User: My starting design is a nanobody against the sulfurtransferase complex subunit TusB from Oceanospirillales. How does it sit?

Target: MTLHIIKSGQASAIQQIERIYQDDDQVLLIEDGCYLYTLAKKSFDKVAALSDHMKMRGLVAKADALGVEMLSFKEWALLTRSHPQSTTW

Starting nanobody: QVQLVESGGGLVQAGGSLRLSCAASGSTSSIDLMGWYRQAPGKQRDFLAVIDYGGNAHYADSVKGRFTISRDNAKNTAYLQMNSLKVEDTAVYYCAARLWDDVSRKYWGQGTQVTVSS

Folding the sequences together gives this model.
Amino acid sequence: MTLHIIKSGQASAIQQIERIYQDDDQVLLIEDGCYLYTLAKKSFDKVAALSDHMKMRGLVAKADALGVEMLSFKEWALLTRSHPQSTTW
Amino acid sequence: QVQLVESGGGLVQAGGSLRLSCAASGSTSSIDLMGWYRQAPGKQRDFLAVIDYGGNAHYADSVKGRFTISRDNAKNTAYLQMNSLKVEDTAVYYCAARLWDDVSRKYWGQGTQVTVSS
Repeated sequence: MTLHIIKSGQASAIQQIERIYQDDDQVLLIEDGCYLYTLAKKSFDKVAALSDHMKMRGLVAKADALGVEMLSFKEWALLTRSHPQSTTW
Repeated sequence: QVQLVESGGGLVQAGGSLRLSCAASGSTSSIDLMGWYRQAPGKQRDFLAVIDYGGNAHYADSVKGRFTISRDNAKNTAYLQMNSLKVEDTAVYYCAARLWDDVSRKYWGQGTQVTVSS
């Protein structure tokens, strides 16, 4: 199980993760990676976004409409503990 | 904490209309988003509509043009006007809310049954 963190708003990160994504992997959107929420939800089963970063970008209502899970900083810390491998894009 | 109570559900004939209400109580000054979802037996809970404090609404494609979400900020109440109801709209309808000071948490009501007969 790998945690794929998308920090950059570059759509190429989605394509790169698609090549290595496995069934129990988690995608997490932070910072400008939050703008990729639509594309990430299309490509991956388990997608979450950091709620404060989504709020700062005005994306919370749109994320709810697509069923993108939103996490607190505390929940991100717990997610990191449950995923012993992580990558950042 | 916020508590949400849905009302206005019931039995209606296909083609008919219903208006659901969701009254919020507790720490309501922090409510940013209010939304409606539904769940039919054996199915996952589906998004229907969401409205922000300023009245900007977003809808699921399946209900655009038939359902209208609105809110009364003074009463801390959201509404779902449902027109042209179909048998497939039969479900338990849930209200949800997010607070601006902790948008990571979604609060849920207990639900209200809507049954559409042919």

Expert: Every structure here, and every gain, loss or neutral effect, is a computational estimate. Numbering runs sequentially along each chain, with no antibody scheme.

The nanobody sits on a mostly helical patch. CDR1's Leu33 rests on target Val60 and Ala61, CDR2's Val50 and His58 on Ala61 and Lys62 respectively, and framework Phe47 on Ala65. In CDR3, Arg98 and Lys106 form salt bridges with target Asp64, while Trp100, Val103 and Ser104 meet target Ser51, Lys55, Leu71 and Ser72.

User: The first step is W100E. Trp100 makes a backbone hydrogen bond to target Lys55. Does this swap weaken binding?

Expert: No, predicted binding is stronger, and this becomes the parent, the design that later steps build on. Glu100 keeps the hydrogen bond and adds a salt bridge to Lys55, the likely source of the gain. Binder Val103 also reaches target Val60.

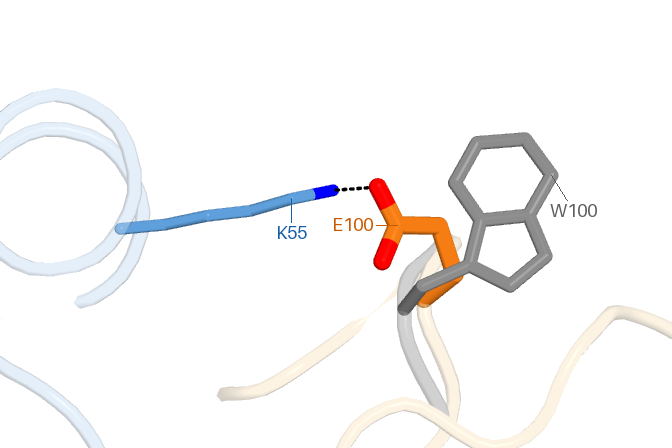
W100E beside target Lys55, with the old side chain gray, the new one orange and target residues blue. Dashes in these pictures mark polar contacts in a single prediction; some don't hold up in repeat predictions, and the text doesn't count them.

User: Ser104 lies against target Leu71 and Ser72. In which direction does S104D push binding?

Expert: Sharply downward in the prediction, with no reliable pose. A carboxylate may be unwelcome beside the target's hydrophobic Leu71 and acidic Glu75.

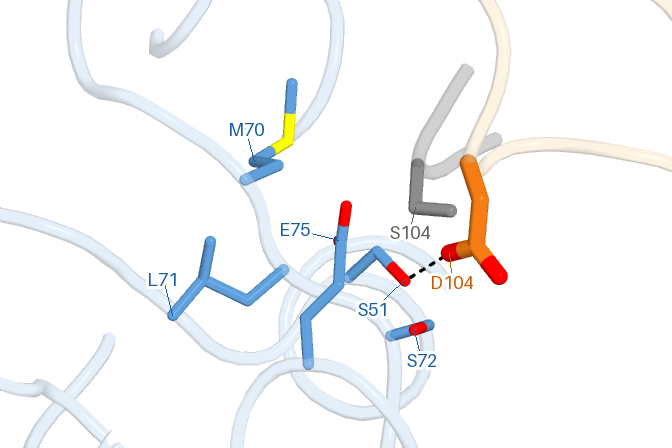
S104D with target Met70, Leu71, Ser72 and Glu75.

User: Next come R98K and S104Y together. Arg98 pairs with target Asp64 and touches Met70, while Ser104 meets Leu71 and Ser72. Would skipping this pair mean missing a better binder?

Expert: No, predicted binding collapses, and the placement is uncertain. Lysine keeps the charge but lacks arginine's broad guanidinium group, and tyrosine adds bulk. Either could be responsible.

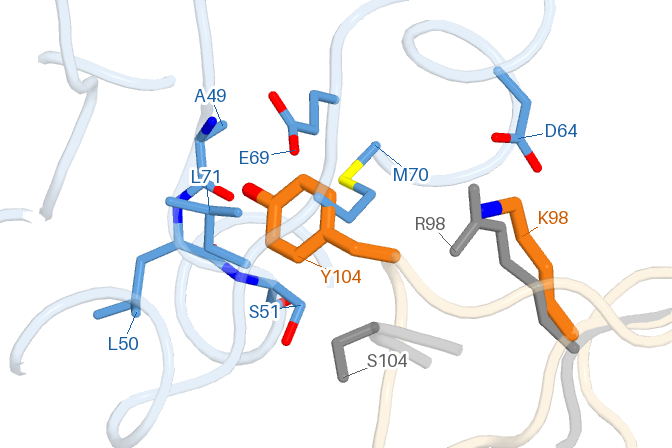
R98K and S104Y overlaid on the parent's pose, near target Asp64, Met70 and Leu71.

User: Is R98T, changing only that partner of target Asp64 and Met70, a gain-of-affinity swap?

Expert: No, it greatly reduces computed affinity and leaves no dependable pose. Threonine is short and neutral, so it presumably loses both the salt bridge and the reach to Met70.

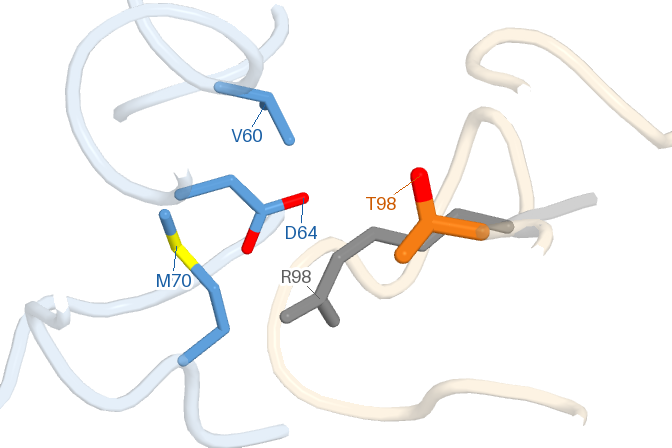
R98T overlaid on the parent's pose, near target Val60, Asp64 and Met70.

User: Leu33 covers target Val60 and Ala61, and Ser104 meets Leu71 and Ser72. True or false: L33F with S104W would boost affinity.

Expert: False; predicted affinity plunges, and the nanobody has no clear placement. The larger rings may crowd the interface, though their effects can't be separated.

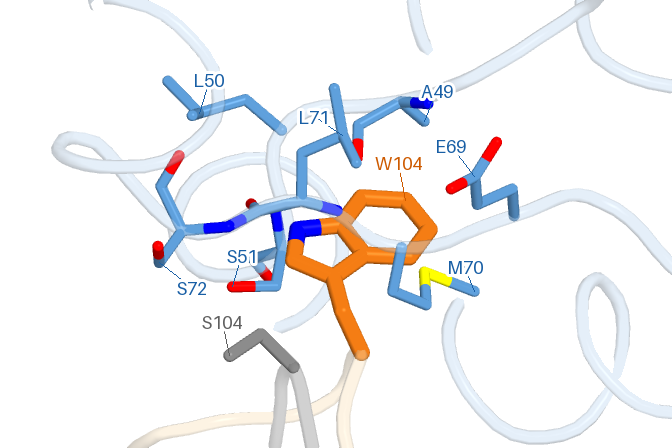
S104W overlaid on the parent's pose, near target Met70, Leu71 and Ser72.

User: Arg98 pairs with target Asp64, and Glu100 with Lys55. Does R98L plus E100D sacrifice binding strength?

Expert: Yes, a great deal in the model, which offers no trustworthy pose. Leucine cannot form a salt bridge, and aspartate has less reach than glutamate, so both pairings may suffer.

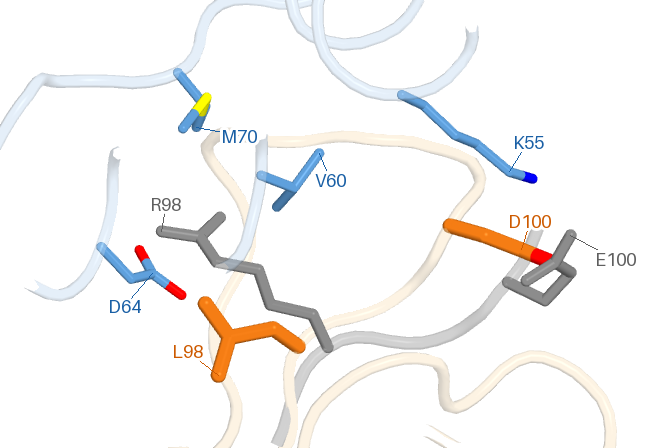
R98L and E100D overlaid on the parent's pose, near target Lys55, Asp64 and Met70.

User: Over in CDR2, His58 touches target Lys62. Does H58Y make a weaker binder?

Expert: No, a stronger one by prediction, and it is the new parent. Tyr58 spans both Ala61 and Lys62, and that wider coverage probably helps. Target Asp64 also gains contact with binder Leu33 and a hydrogen bond from Tyr37, while binder Val50 leaves Ala61 and Arg98 lies less snugly against Asp64.

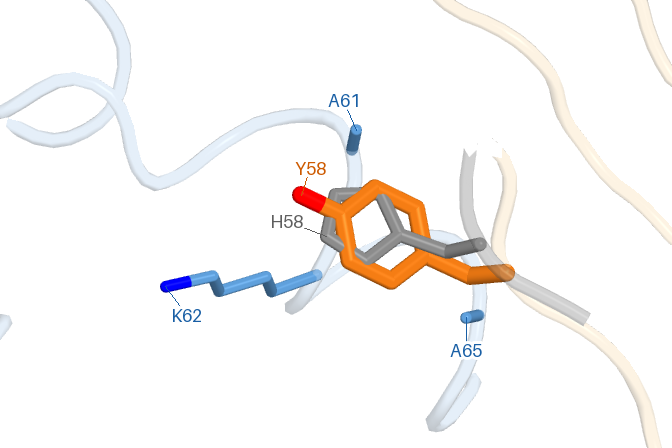
H58Y with target Ala61, Lys62 and Ala65.

User: Gly54, also in CDR2, has no lasting contact with the target. Which way does G54N push binding?

Expert: Nowhere much; predicted binding stays put, and so does the parent. Asn54 makes no stable contact either, so it seems to have little to offer.

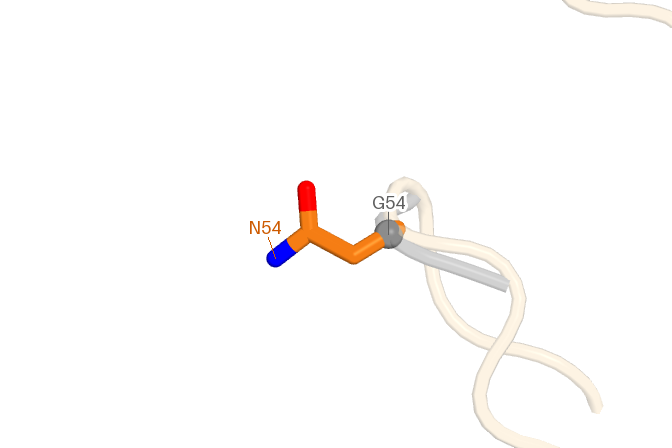
G54N, with no target residue close enough to draw.

User: Now S104Y comes alone, replacing the serine against target Leu71 and Ser72. If I drop it, do I miss a better binder?

Expert: No, drop it; modelled binding declines. Tyr104 keeps those neighbors, adds target Met70 and hydrogen bonds to Glu75. However, binder Leu33 and Tyr37 lose Asp64, and Arg98 loses Met70. The ring seems to win local contacts by disturbing the fit elsewhere.

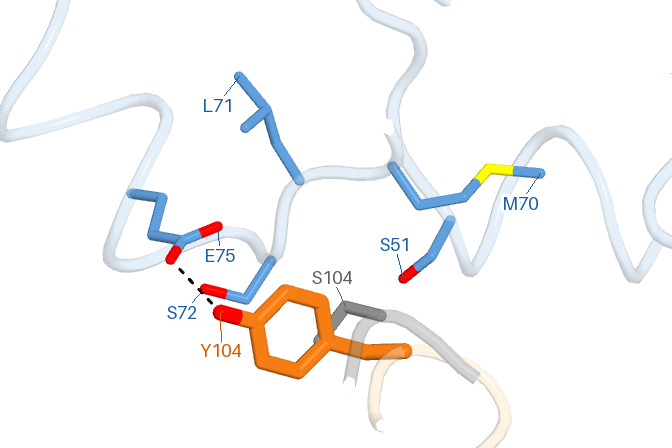
S104Y with target Met70, Leu71, Ser72 and Glu75.

User: Binder Asp52 only grazes target Ala61, while Val103 nestles against Ser51, Lys55 and Val60. Is D52Y with V103H a gain in affinity?

Expert: No, predicted affinity falls steeply, and no convincing pose emerges. Both swaps add rings, and histidine may fit poorly where compact valine sits, but neither is isolated here.

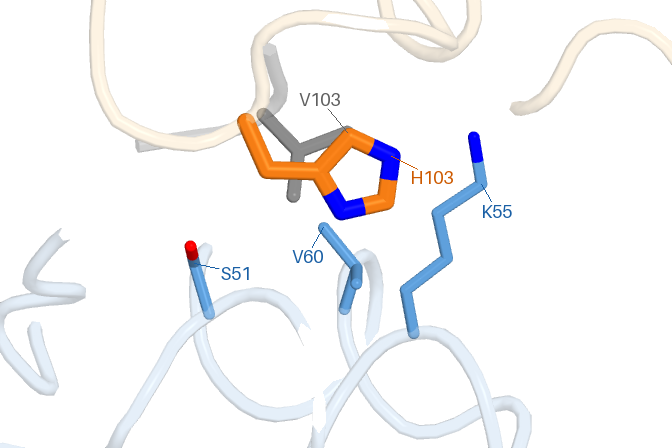
V103H overlaid on the parent's pose, near target Ser51, Lys55 and Val60.

User: True or false: S104K, at the serine touching target Leu71 and Ser72, would boost affinity.

Expert: False; computed affinity drops heavily, with the pose unresolved. Target Glu75 is nearby, yet positive charge fails here as negative charge does, suggesting that size or burying any charge is the problem.

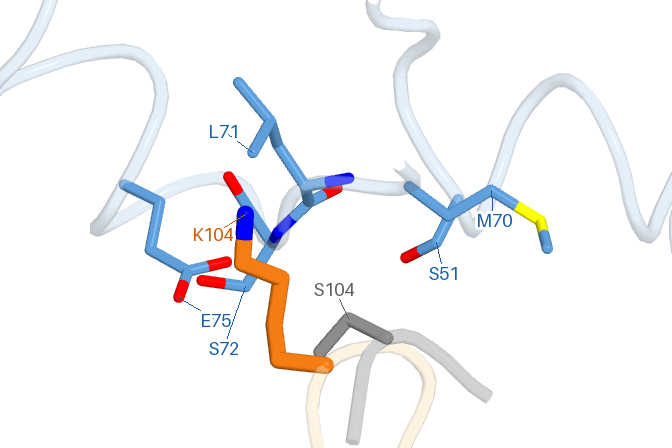
S104K overlaid on the parent's pose, near target Leu71, Ser72 and Glu75.

User: S104F puts a nonpolar ring at that same contact with Leu71 and Ser72. Does it sacrifice strength?

Expert: Yes, severely in the prediction, and no pose is credible. Charge therefore can't be the whole explanation. Every replacement tried is larger than serine, so limited room is the simplest reading.

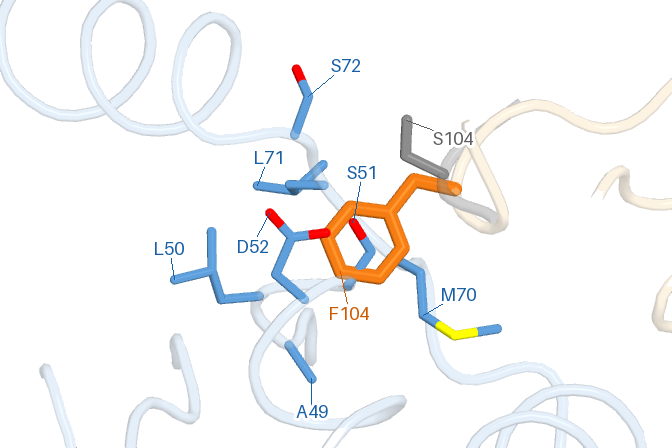
S104F overlaid on the parent's pose, near target Ser51, Leu71 and Ser72.

User: Binder Asp32 just brushes target Val60, and Tyr58 covers Ala61 and Lys62. Does D32L with Y58L weaken binding?

Expert: No, it is predicted to strengthen it, and both swaps enter the parent. Leu32 settles onto Val60, while Leu58 keeps both of tyrosine's partners. Binder Arg98 regains close contact with Asp64, although Leu33 and Tyr37 lose theirs and Glu100 rests less closely on Lys55. Leucine plausibly suits the hydrophobic Val60 better than aspartate does, but the credit belongs to the pair.

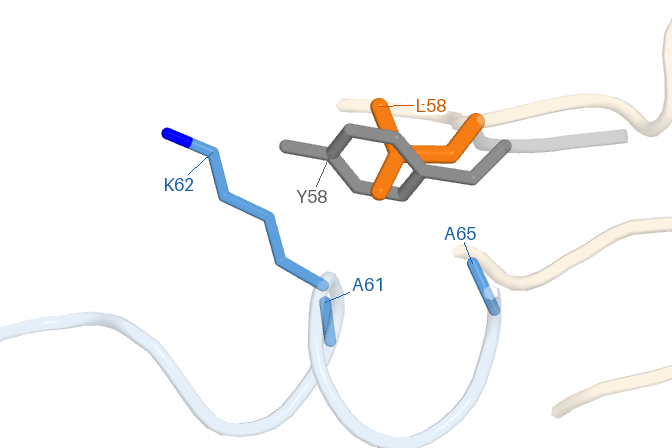
Y58L with target Ala61, Lys62 and Ala65.

User: Arg98 and Lys106 both form salt bridges with target Asp64. Where does R98Y with K106S push binding?

Expert: Far downward in the model, without a settled pose. Asp64 is left with neither positive partner, a likely cause, though Lys106's own share is unknown.

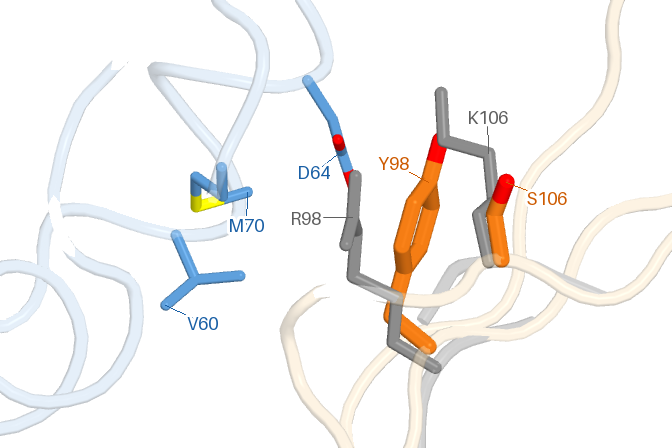
R98Y and K106S overlaid on the parent's pose, near target Val60, Asp64 and Met70.

User: Glu100 pairs with target Lys55, and Val103 touches Ser51 and Lys55. Would leaving out E100D with V103Q cost me a better binder?

Expert: No, its predicted binding is much poorer. Asp100 keeps the hydrogen bond and salt bridge, while Gln103 holds Lys55 and trades Ser51 for Val60. Such modest contact changes don't explain so large a loss.

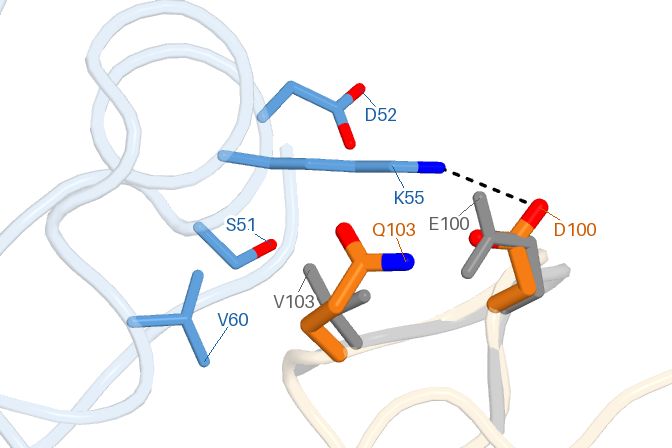
E100D and V103Q with target Ser51, Asp52, Lys55 and Val60.

User: Is V103E, at the valine against target Ser51 and Lys55, a gain-of-affinity swap?

Expert: No, expected affinity is far lower, and the placement is unreliable. Lys55 might welcome an acid, but target Asp52 is also close. Together with the histidine and glutamine variants, this suggests the site prefers something compact and nonpolar.

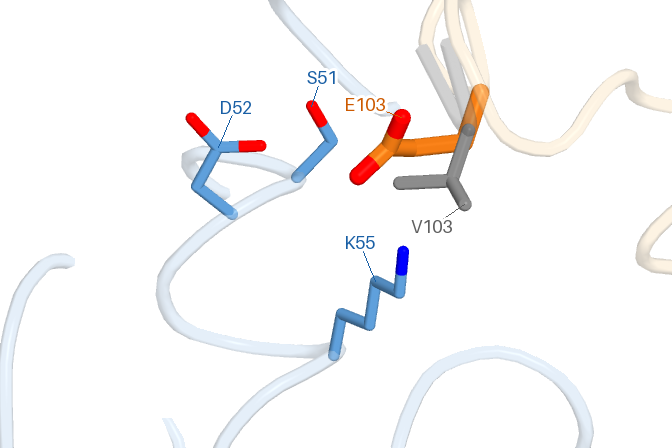
V103E with target Ser51, Asp52 and Lys55.

User: Leu32 rests on target Val60. True or false: L32G would boost affinity.

Expert: False; predicted affinity goes down. Gly32 has no lasting target contact, and although binder Val103 picks up Val60, that apparently doesn't compensate. Leucine's side chain seems to contribute.

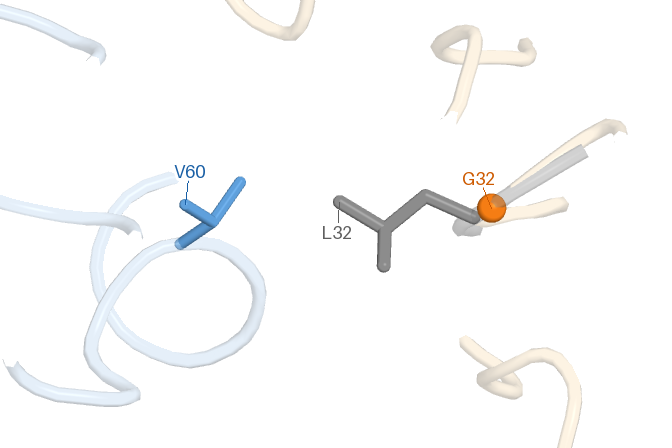
L32G beside target Val60.

User: Leu58 lies across target Ala61 and Lys62. Does L58H, restoring the starting residue, sacrifice strength?

Expert: Yes, modelled binding weakens. His58 touches only Lys62, while binder Val103 again picks up Val60. Both tyrosine and leucine reach Ala61 and outperform histidine, so covering that small nonpolar residue probably matters.

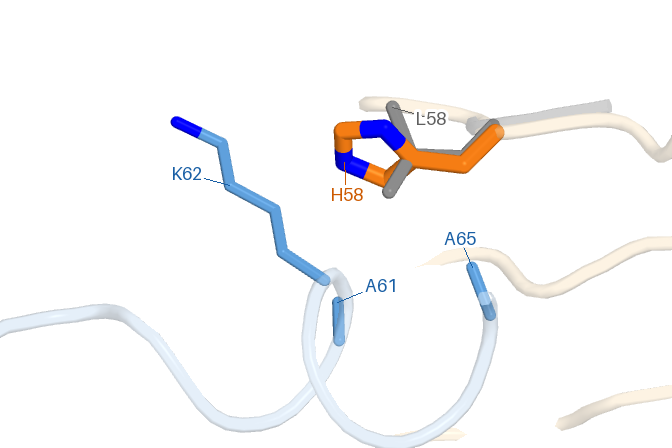
L58H with target Ala61, Lys62 and Ala65.

User: Leu32 touches target Val60, and Leu33 touches Val60 and Ala61. Does L32I with L33I make a weaker binder?

Expert: No, predicted binding is about unchanged, so the parent stands. Ile32 only skims Val60, while Ile33 keeps both contacts. Binder Leu58 gains target Ala65, Val103 gains Val60, and Ser104 adds a backbone hydrogen bond to Ser51. These small shifts may cancel out.

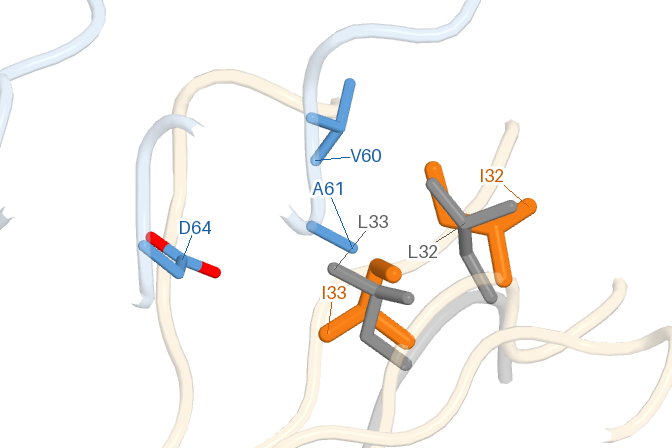
L32I and L33I with target Val60, Ala61 and Asp64.

User: Which design is best overall?

Expert: The one carrying D32L, H58L and W100E relative to the start. Its predicted binding is far better than the starting design's, and its interface is modelled with confidence.

Final nanobody: QVQLVESGGGLVQAGGSLRLSCAASGSTSSILLMGWYRQAPGKQRDFLAVIDYGGNALYADSVKGRFTISRDNAKNTAYLQMNSLKVEDTAVYYCAARLEDDVSRKYWGQGTQVTVSS

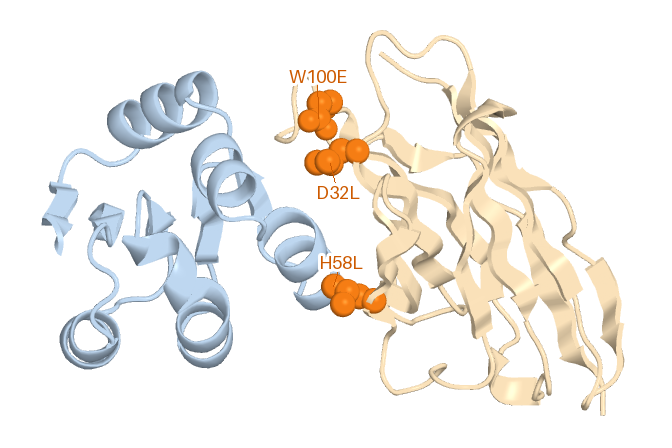
The whole final complex, with the target pale blue, the binder pale orange and side chains that differ from the start as orange spheres.

User: So what does this target want from a binder?

Expert: The predictions favor nonpolar cover for one helix, flanked by matched charges. Binder leucines at 32, 33 and 58 cover target Val60, Ala61 and Lys62, with Phe47 against Asp64 and Ala65. Isoleucines at 32 and 33 are tolerated together, whereas glycine at 32 and histidine at 58 are less favorable.

Target Asp64 is best served by binder Arg98 alongside Lys106, and target Lys55 by Glu100. Every variant lacking Arg98 fares much worse, as do both with Asp100, though that swap never appears alone.

The predictions also favor compact residues in CDR3: Val103 against target Ser51 and Lys55, and Ser104 against Ser72. Avoid larger polar side chains at 103 and bulk or charge at 104, even when they promise extra contacts.